# Mutating a minibinder against an S24 family peptidase

The starting design is a 94-residue helical minibinder that rests mainly by its third and fourth helices on an S24 family peptidase from an unclassified Nonomuraea. All structures and binding outcomes here are computed, and none comes from an experiment.

Target, possibly a single domain of the protein: MRVRVEGDSMRPGLLPGDWLLVRRSVPIRPGDVVVARLPGDPSRLIVKRAAWQGEDGWWLESDNQRASGRRDSWDFGPVTDVVGRVVLRYWPPRCHSPRRHSSRGHSPRRRAR

Starting design: SPEAEFLRLLARAVGRFSPEDREAFLEAWNELSPEDRERLVRQAVNVAQYVRSEEMAEYFARRFFRKLGLEPSEEAVKEMAEVFKGMKAYLAAQ

Predicted structure:
Amino acid sequence: MRVRVEGDSMRPGLLPGDWLLVRRSVPIRPGDVVVARLPGDPSRLIVKRAAWQGEDGWWLESDNQRASGRRDSWDFGPVTDVVGRVVLRYWPPRCHSPRRHSSRGHSPRRRAR
Amino acid sequence: SPEAEFLRLLARAVGRFSPEDREAFLEAWNELSPEDRERLVRQAVNVAQYVRSEEMAEYFARRFFRKLGLEPSEEAVKEMAEVFKGMKAYLAAQ
């Protein structure tokens, strides 16, 4: 299963536009990044970090504590409908610090602040 | 209301913090916009219903402080954990 990241809730590790490979029907462990269906709107997928599993499902949290409008288990409680575990971020390529990547016909910008 | 009860329990806990922890907390709290305070209170009320152990109450307490950008003493964590346990009891009685 392939999923594109939207929004800033998993910054800095996952950025908007990142493509993820998701393995379905596998054991989830604390610390895994997972894809789940949004409680109350199962047509929507969310990407969160699995913090712990309780009696009522997985406690899922955003990595980005600064994201405005962030929605995770602090807002909707534990989640039962976990689709799978993110096993790879495979696109786009990341540049190591010595140089910029300018492939794919865009002008990269460094983030301020 | 549940939000008013959380604020009442919070105020009591803050009164029990060390002077250093209380000053840091009040500074962080007063720097929030009214909208951000309301959101944080709403989130805290919501998570209290899932407290099932002392460990969970302390987890939520540490995360609550972290949302304010604070690294509190263990004593302040225990006082805040009492807020989440008290809030859970309040919600269960409604």
């Amino acid at each position: 299963m392939r999923v594109r990241v939207e929004g800033d809730s998993m910054r800095p590790g996952l950025l908007p536009g990142d493509w993820l490979l998701v393995r379905r029907s596998v054991p989830i462990r604390p610390g895994d990044v997972v894809v789940a269906r949004l409680p109350g709107d199962p047509s929507r997928l969310i990407v969160k970090r699995a913090a712990w599993q309780g009696e009522d499902g997985w406690w899922l949290e955003s990595d980005n504590q600064r994201a405005s409008g962030r929605r995770d288990s602090w807002d909707f409680g534990p989640v039962t409908d976990v689709v799978g575990r993110v096993v790879l971020r495979y696109w786009p390529p990341r540049c190591h610090s010595p140089r910029r990547h300018s492939s794919r016909g865009h002008s990269p910008r460094r983030r301020a602040r | 209301s549940p939000e008013a009860e959380f604020l009442r329990l919070l105020a009591r806990a803050v009164g029990r913090f060390s002077p250093e922890d209380r000053e840091a907390f009040l500074e962080a709290w007063n720097e929030l916009s009214p909208e951000d305070r309301e959101r944080l209170v709403r989130q805290a009320v919501n998570v209290a219903q899932y407290v099932r152990s002392e460990e969970m109450a302390e987890y939520f307490a540490r995360r609550f402080f972290r949302k304010l950008g604070l690294e509190p003493s263990e004593e302040a964590v225990k006082e805040m954990a009492e807020v989440f346990k008290g809030m859970k009891a309040y919600l269960a009685a409604q």

Binder V47, Y50, M56, Y59 and F60 cover an aromatic surface formed by target W52, W59 and W74. Around it, binder Q43 hydrogen-bonds to target D75, binder R63 pairs with target E61, and binder R52 pairs with target E55 and D56.

Each candidate carries mutations in the binder and is compared with the template, the best design so far.

## Q43I and R66T

Q: Which is predicted to bind more strongly, the template or the candidate with Q43I and R66T?

A: Neither; they look equivalent, so the template stays. On helix 3, I43 still packs against target W74 but cannot hydrogen-bond to D75. Binder R39 gains a salt bridge to that aspartate, which may compensate. On helix 4, T66 touches target Q65 as the arginine does.

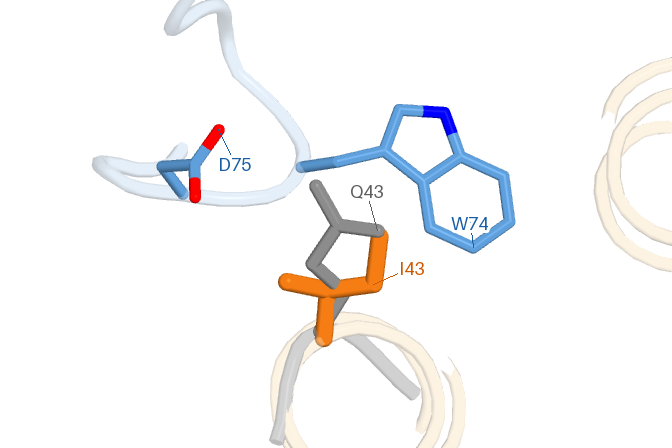
Q43I near target W74 and D75, with the old side chain gray, the new one orange and target residues blue. In every panel, a dashed line is a polar contact in that particular model; the description keeps to bonds found in a majority of the models.

## Y50K

Q: Going by predicted binding, keep or toss Y50K?

A: Toss; binding worsens. The helix 3 tyrosine lies against target W59, G77 and P78, whereas lysine retains only W59. Binder R52 also loses its salt bridge to target E55. A broad ring probably covers this patch better than a thin, charged chain.

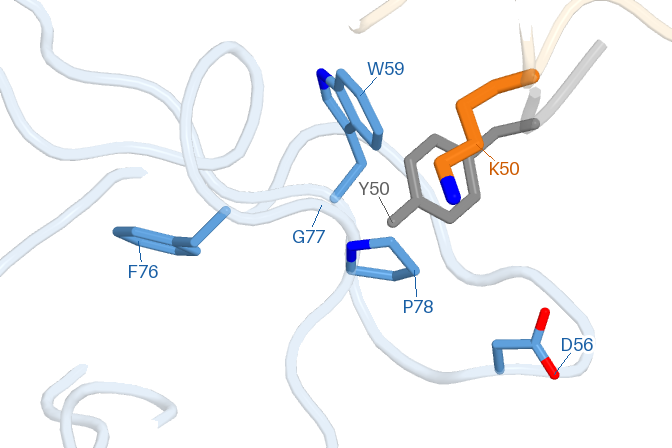
Y50K with target D56, W59, F76, G77 and P78.

## R66S

Q: In what direction, if any, does R66S move predicted binding?

A: Upward, and this candidate becomes the template. The arginine packs on target Q65, while serine only grazes Q65 and target R66. The backbone of binder L68 gains a hydrogen bond to target R66. Removing a long, positive side chain may let that target loop settle closer.

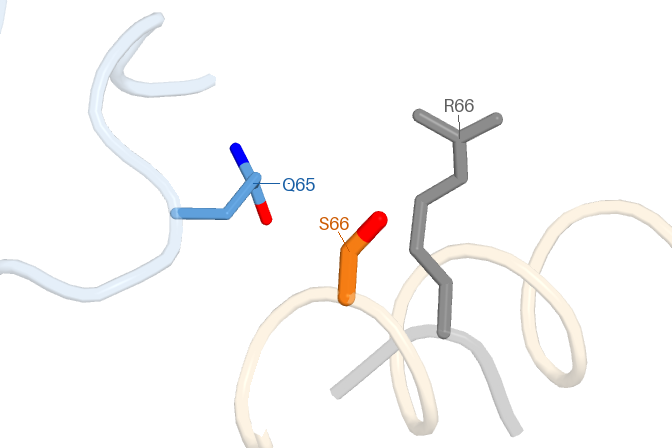
R66S beside target Q65.

## Y59F and G69Q

Q: Is the binder with Y59F and G69Q expected to be weaker or stronger?

A: Neither, and both mutations are dropped. Without the hydroxyl, binder residue 59 gives up its hydrogen bond to target E61 and packs on A51, W52 and W59 instead, perhaps an even trade. Binder Q69, in a loop, finds no lasting partner, and the backbone bond from binder L68 disappears.

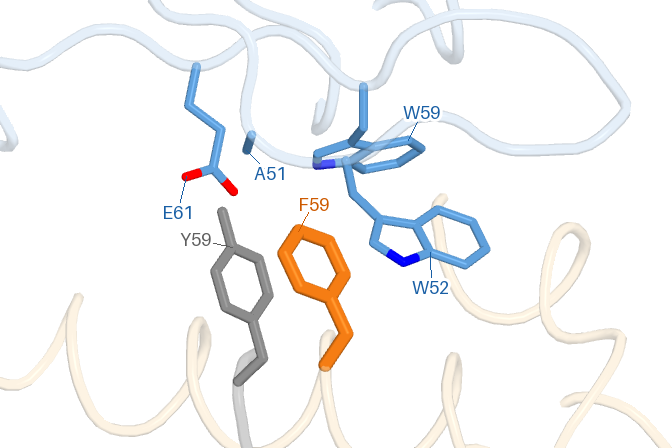
Y59F with target A51, W52, W59 and E61.

## M56V, F60I and K67Q

Q: Which ranks higher in predicted binding, the template or the candidate with M56V, F60I and K67Q?

A: The template, which is retained. All three helix 4 positions keep their tryptophan partners, and V56 adds target W59, but binder Q43 loses its hold on target D75. Smaller side chains at 56 and 60 may fit less snugly, though no single mutation can be blamed.

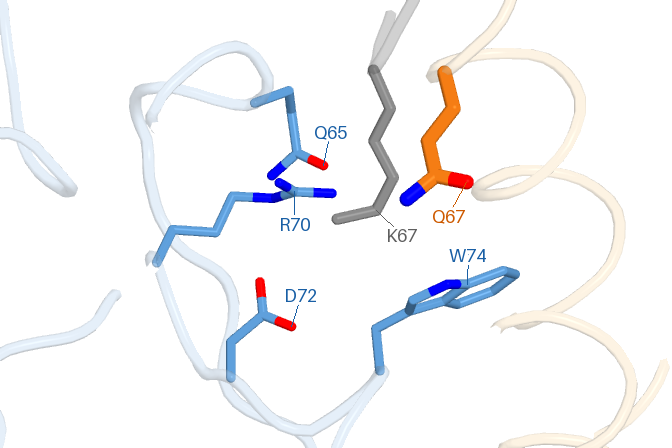
K67Q with target Q65, R70, D72 and W74.

## E54Q and R63S

Q: E54Q with R63S: keep or toss, by the prediction?

A: Toss; binding weakens. Binder residue 54 has no stable contact either way. Binder R63 forms a salt bridge with target E61 and packs on Q65 and W74, while serine hydrogen-bonds to E61 and W74 and no longer reaches Q65. Losing the charge pair may hurt in this setting, but E54Q could also contribute.

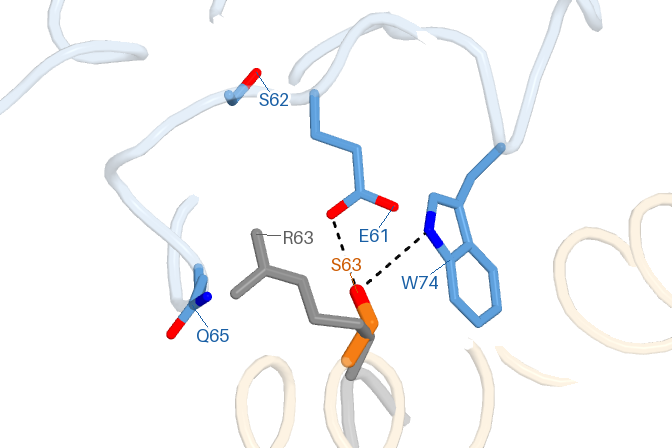
R63S with target E61, S62, Q65 and W74.

## R39Y, Q43E and L68V

Q: Which way, if at all, do R39Y, Q43E and L68V shift computed binding?

A: Downward, so the template stands. Binder E43 loses the glutamine's hydrogen bond to target D75 and puts a negative charge near D72, a plausible source of repulsion. Binder residue 39 only skims the target in either form, and V68 lacks the backbone bond to target R66. The separate costs are unknown.

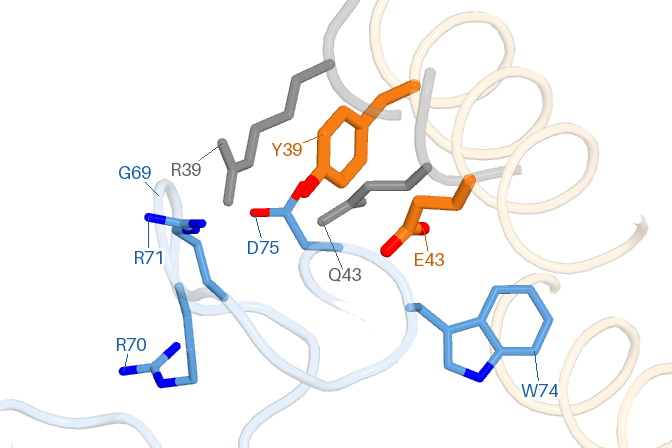
Q43E and R39Y with target G69, R70, R71, W74 and D75.

## E54Q, F60L and S66R

Q: Is the modelled binding weaker or stronger with E54Q, F60L and S66R?

A: Weaker, and none is carried forward. Binder F60 spans target W59 and W74, but leucine reaches only W74. Binder Q54 and R66 make no consistent contact, and binder L68 loses its backbone bond. Reduced tryptophan coverage and the reversal of R66S are both possible causes.

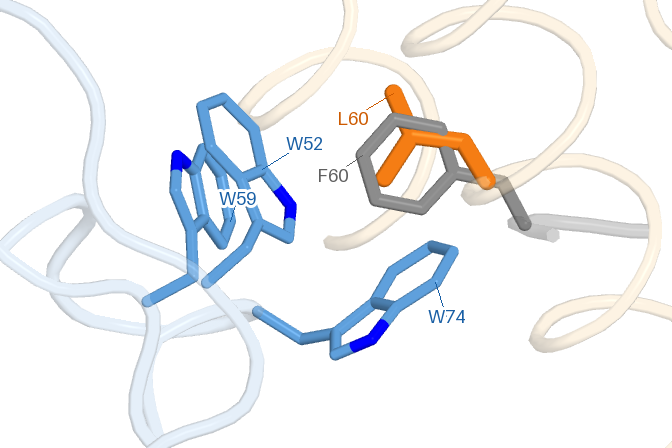
F60L with target W52, W59 and W74.

## Y59N, R63S and F64L

Q: Set Y59N, R63S and F64L against the template: which design is predicted to bind more strongly?

A: The candidate, which becomes the new template. The binder shifts position. Its N59 leaves target E61 for W52, S63 replaces the E61 salt bridge with a hydrogen bond, and L64 packs on target W74, which the phenylalanine hardly reaches. Binder K67 gains a salt bridge to target D72.

Three smaller side chains may let helix 4 seat better. Since R63S also appears in a weaker candidate, the credit belongs to the combination.

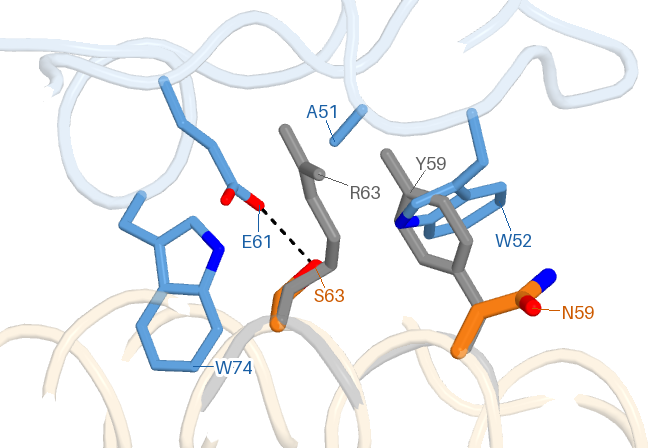
R63S and Y59N with target A51, W52, E61 and W74, the old binder laid onto the new pose.

## Q43S

Q: Does the prediction say to keep or toss Q43S?

A: Toss; binding declines. Serine still touches target W74 but loses the glutamine's packing and hydrogen bond with D75. The pose moves, and binder K67 slips off target Q65. Serine is probably too short to bridge W74 and D75.

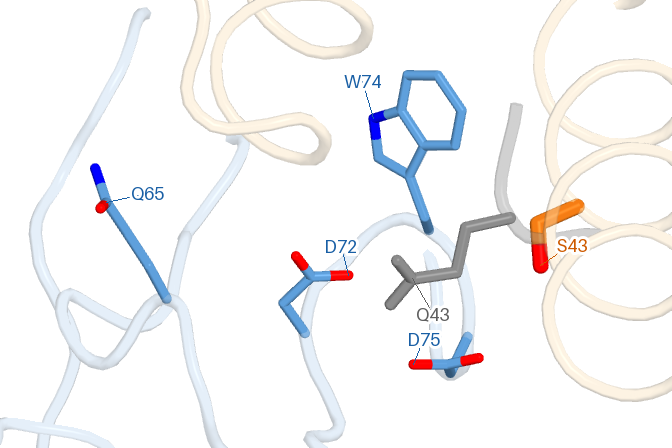
Q43S with target Q65, D72, W74 and D75.

## D36A, K67E and S73E

Q: Where, if anywhere, do D36A, K67E and S73E take predicted binding?

A: Sharply downward; no reliable pose emerges, and the template stays. In the template, binder D36 and S73 have little or no contact, while binder K67 pairs with target D72 and packs on Q65 and W74. Reversing that charge is the likeliest cause, although K67E is not tested alone.

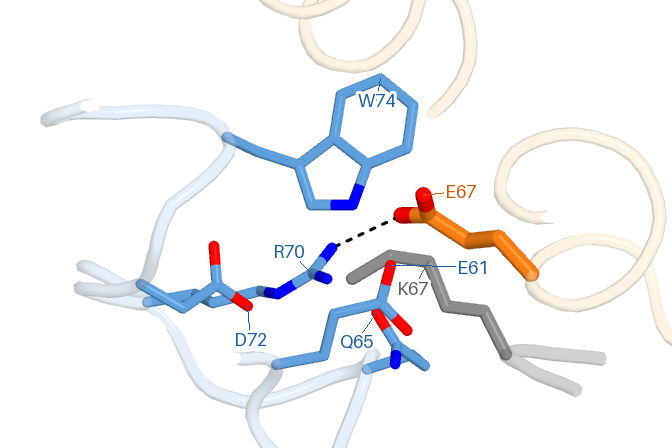
K67E with target E61, Q65, R70, D72 and W74.

## F60W

Q: Weaker or stronger in the model: the binder with F60W?

A: Much weaker, so F60 stays. Both rings touch target W52, W59 and W74. Binder V47 loses target W59 while binder Y50 gains G77, which hardly explains so large a drop. The bigger ring may crowd a site that phenylalanine already fills.

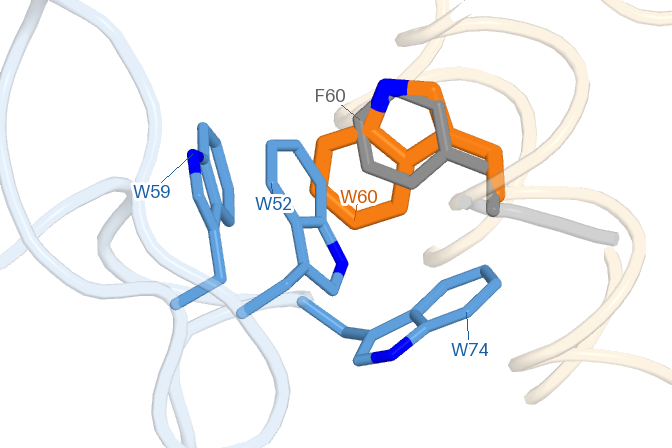
F60W among target W52, W59 and W74.

## K67S

Q: Which is expected to bind more strongly, the K67S candidate or the template?

A: The template, so the lysine remains. Serine gives up the salt bridge to target D72 and the packing on Q65 and W74. The binder shifts, and its D36, R39 and S63 find new contacts with target S68 and R70. These apparently cannot replace a side chain supplying both length and positive charge.

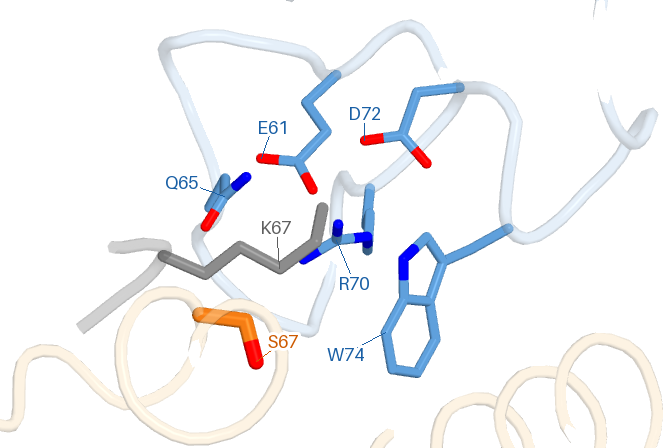
K67S with target E61, Q65, R70, D72 and W74.

## D36Q

Q: On computed binding, is D36Q one to keep or toss?

A: Either; binding looks unaffected, and the template keeps D36. Both side chains merely brush the target loop around R66, suggesting that this helix 3 position is peripheral. A new salt bridge from binder R39 to target D75 brings no evident gain.

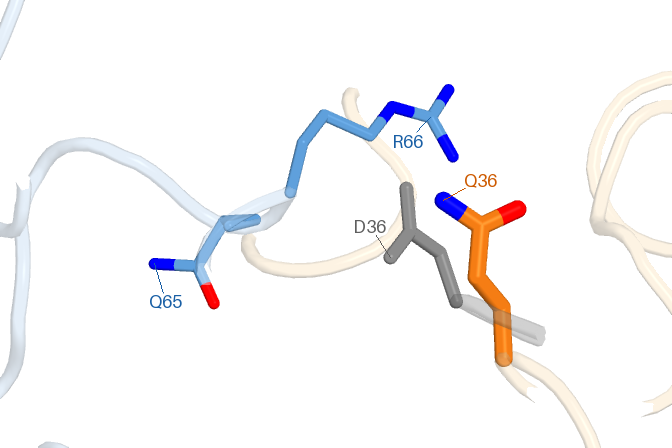
D36Q near target Q65 and R66.

## S66R and L70V

Q: In what direction, if any, do S66R and L70V move modelled binding?

A: Upward, making this the template. The pose shifts, and binder R66 forms a salt bridge with target E61, where serine has no regular partner. Binder loop residue 70 makes no sustained contact in either form, though it could act indirectly.

Earlier, removing this arginine is favorable, but in that design binder R63 already pairs with target E61. With serine at 63, the glutamate may be free for a new partner.

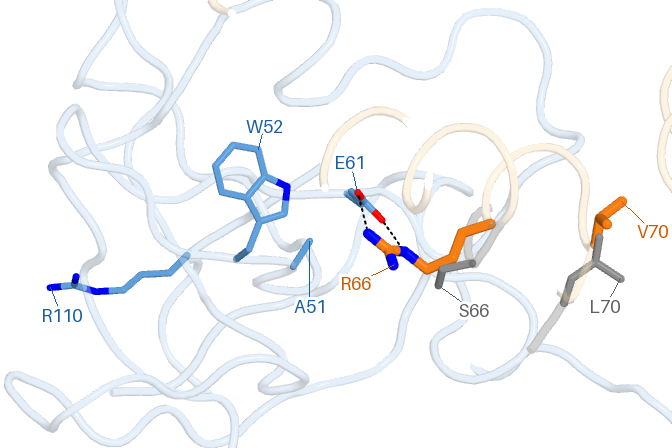
S66R and L70V with target A51, W52, E61 and R110.

## F60I and R66K

Q: Do F60I and R66K make predicted binding weaker or stronger?

A: Weaker, and both are discarded. Binder I60 still touches target W52, W59 and W74, but K66 scarcely reaches target E61, and the salt bridge is lost. Binder Q43 also lets go of target D75. Lysine's shorter reach, the missing aromatic ring or both could be responsible.

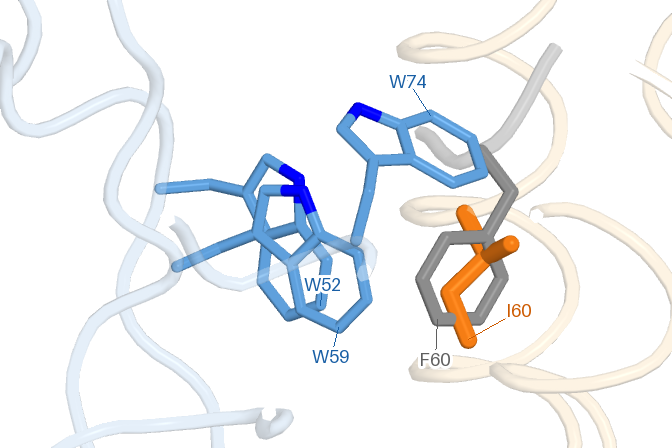
F60I with target W52, W59 and W74.

## L64I

Q: Which comes out ahead in predicted binding, L64I or the template?

A: Neither; they look alike, and L64 is retained. Both isomers pack on target W74, so the site seems tolerant of either branching pattern. Binder R39 adds a hydrogen bond to the backbone of target R70 without apparent benefit.

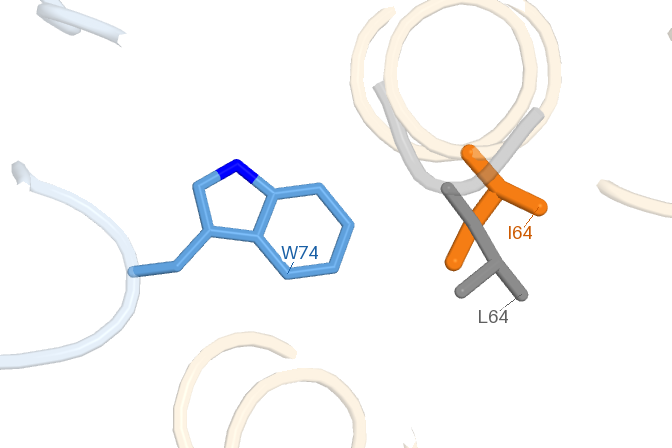
L64I against target W74.

## F60I and S63W

Q: F60I with S63W: keep or toss, on expected binding?

A: Toss; binding falls steeply, and the model finds no dependable pose. In the template, binder F60 sits among the target tryptophans, and binder S63 hydrogen-bonds to target E61 beside W74. Other F60I candidates retain a pose, which points to crowding by the bulky W63, perhaps compounded by I60.

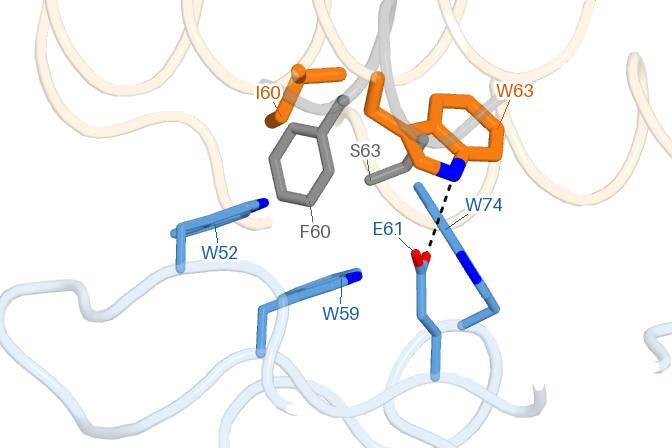
S63W and F60I with target W52, W59, E61 and W74.

## What this target wants from a binder

The best design carries Y59N, R63S, F64L and L70V, with its original R66 restored. It is predicted to bind far more strongly than the starting design, through a confidently modelled interface.

Final design: SPEAEFLRLLARAVGRFSPEDREAFLEAWNELSPEDRERLVRQAVNVAQYVRSEEMAENFARSLFRKLGVEPSEEAVKEMAEVFKGMKAYLAAQ

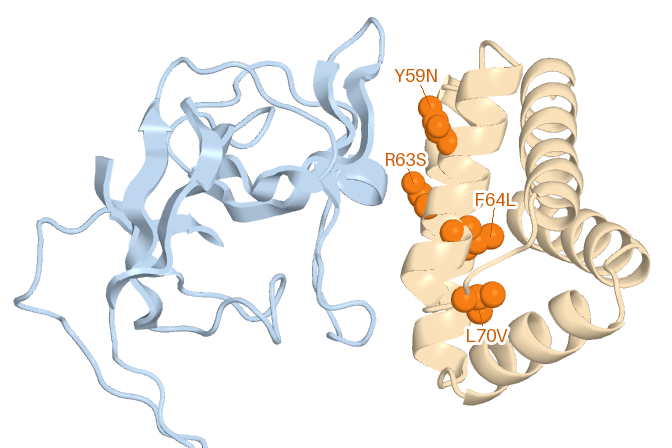
The whole final complex, with the target pale blue, the binder pale orange and side chains that differ from the start as orange spheres.

The predictions favor close-fitting hydrophobic cover for target W52, W59 and W74. Binder F60 sits at the center, and every candidate replacing it fares worse, though only F60W is tested alone. Binder V47 and M56 flank it, Y50 extends the cover to target P78, and leucine or isoleucine at binder position 64 suits target W74.

Around this core, the predictions favor long polar or positive side chains facing the target's acids: binder Q43 for D75, K67 for D72 and R66 for E61. The arginine's value appears to depend on its neighbors, here the compact binder N59 and S63. Binder R52 also pairs with target D56, though it is never varied.

The modelled results argue against tryptophan at binder position 60, lysine at 50 and serine at 43 or 67. Less certainly, because other mutations accompany them, they also argue against tryptophan at 63 and negative charge at 43 or 67.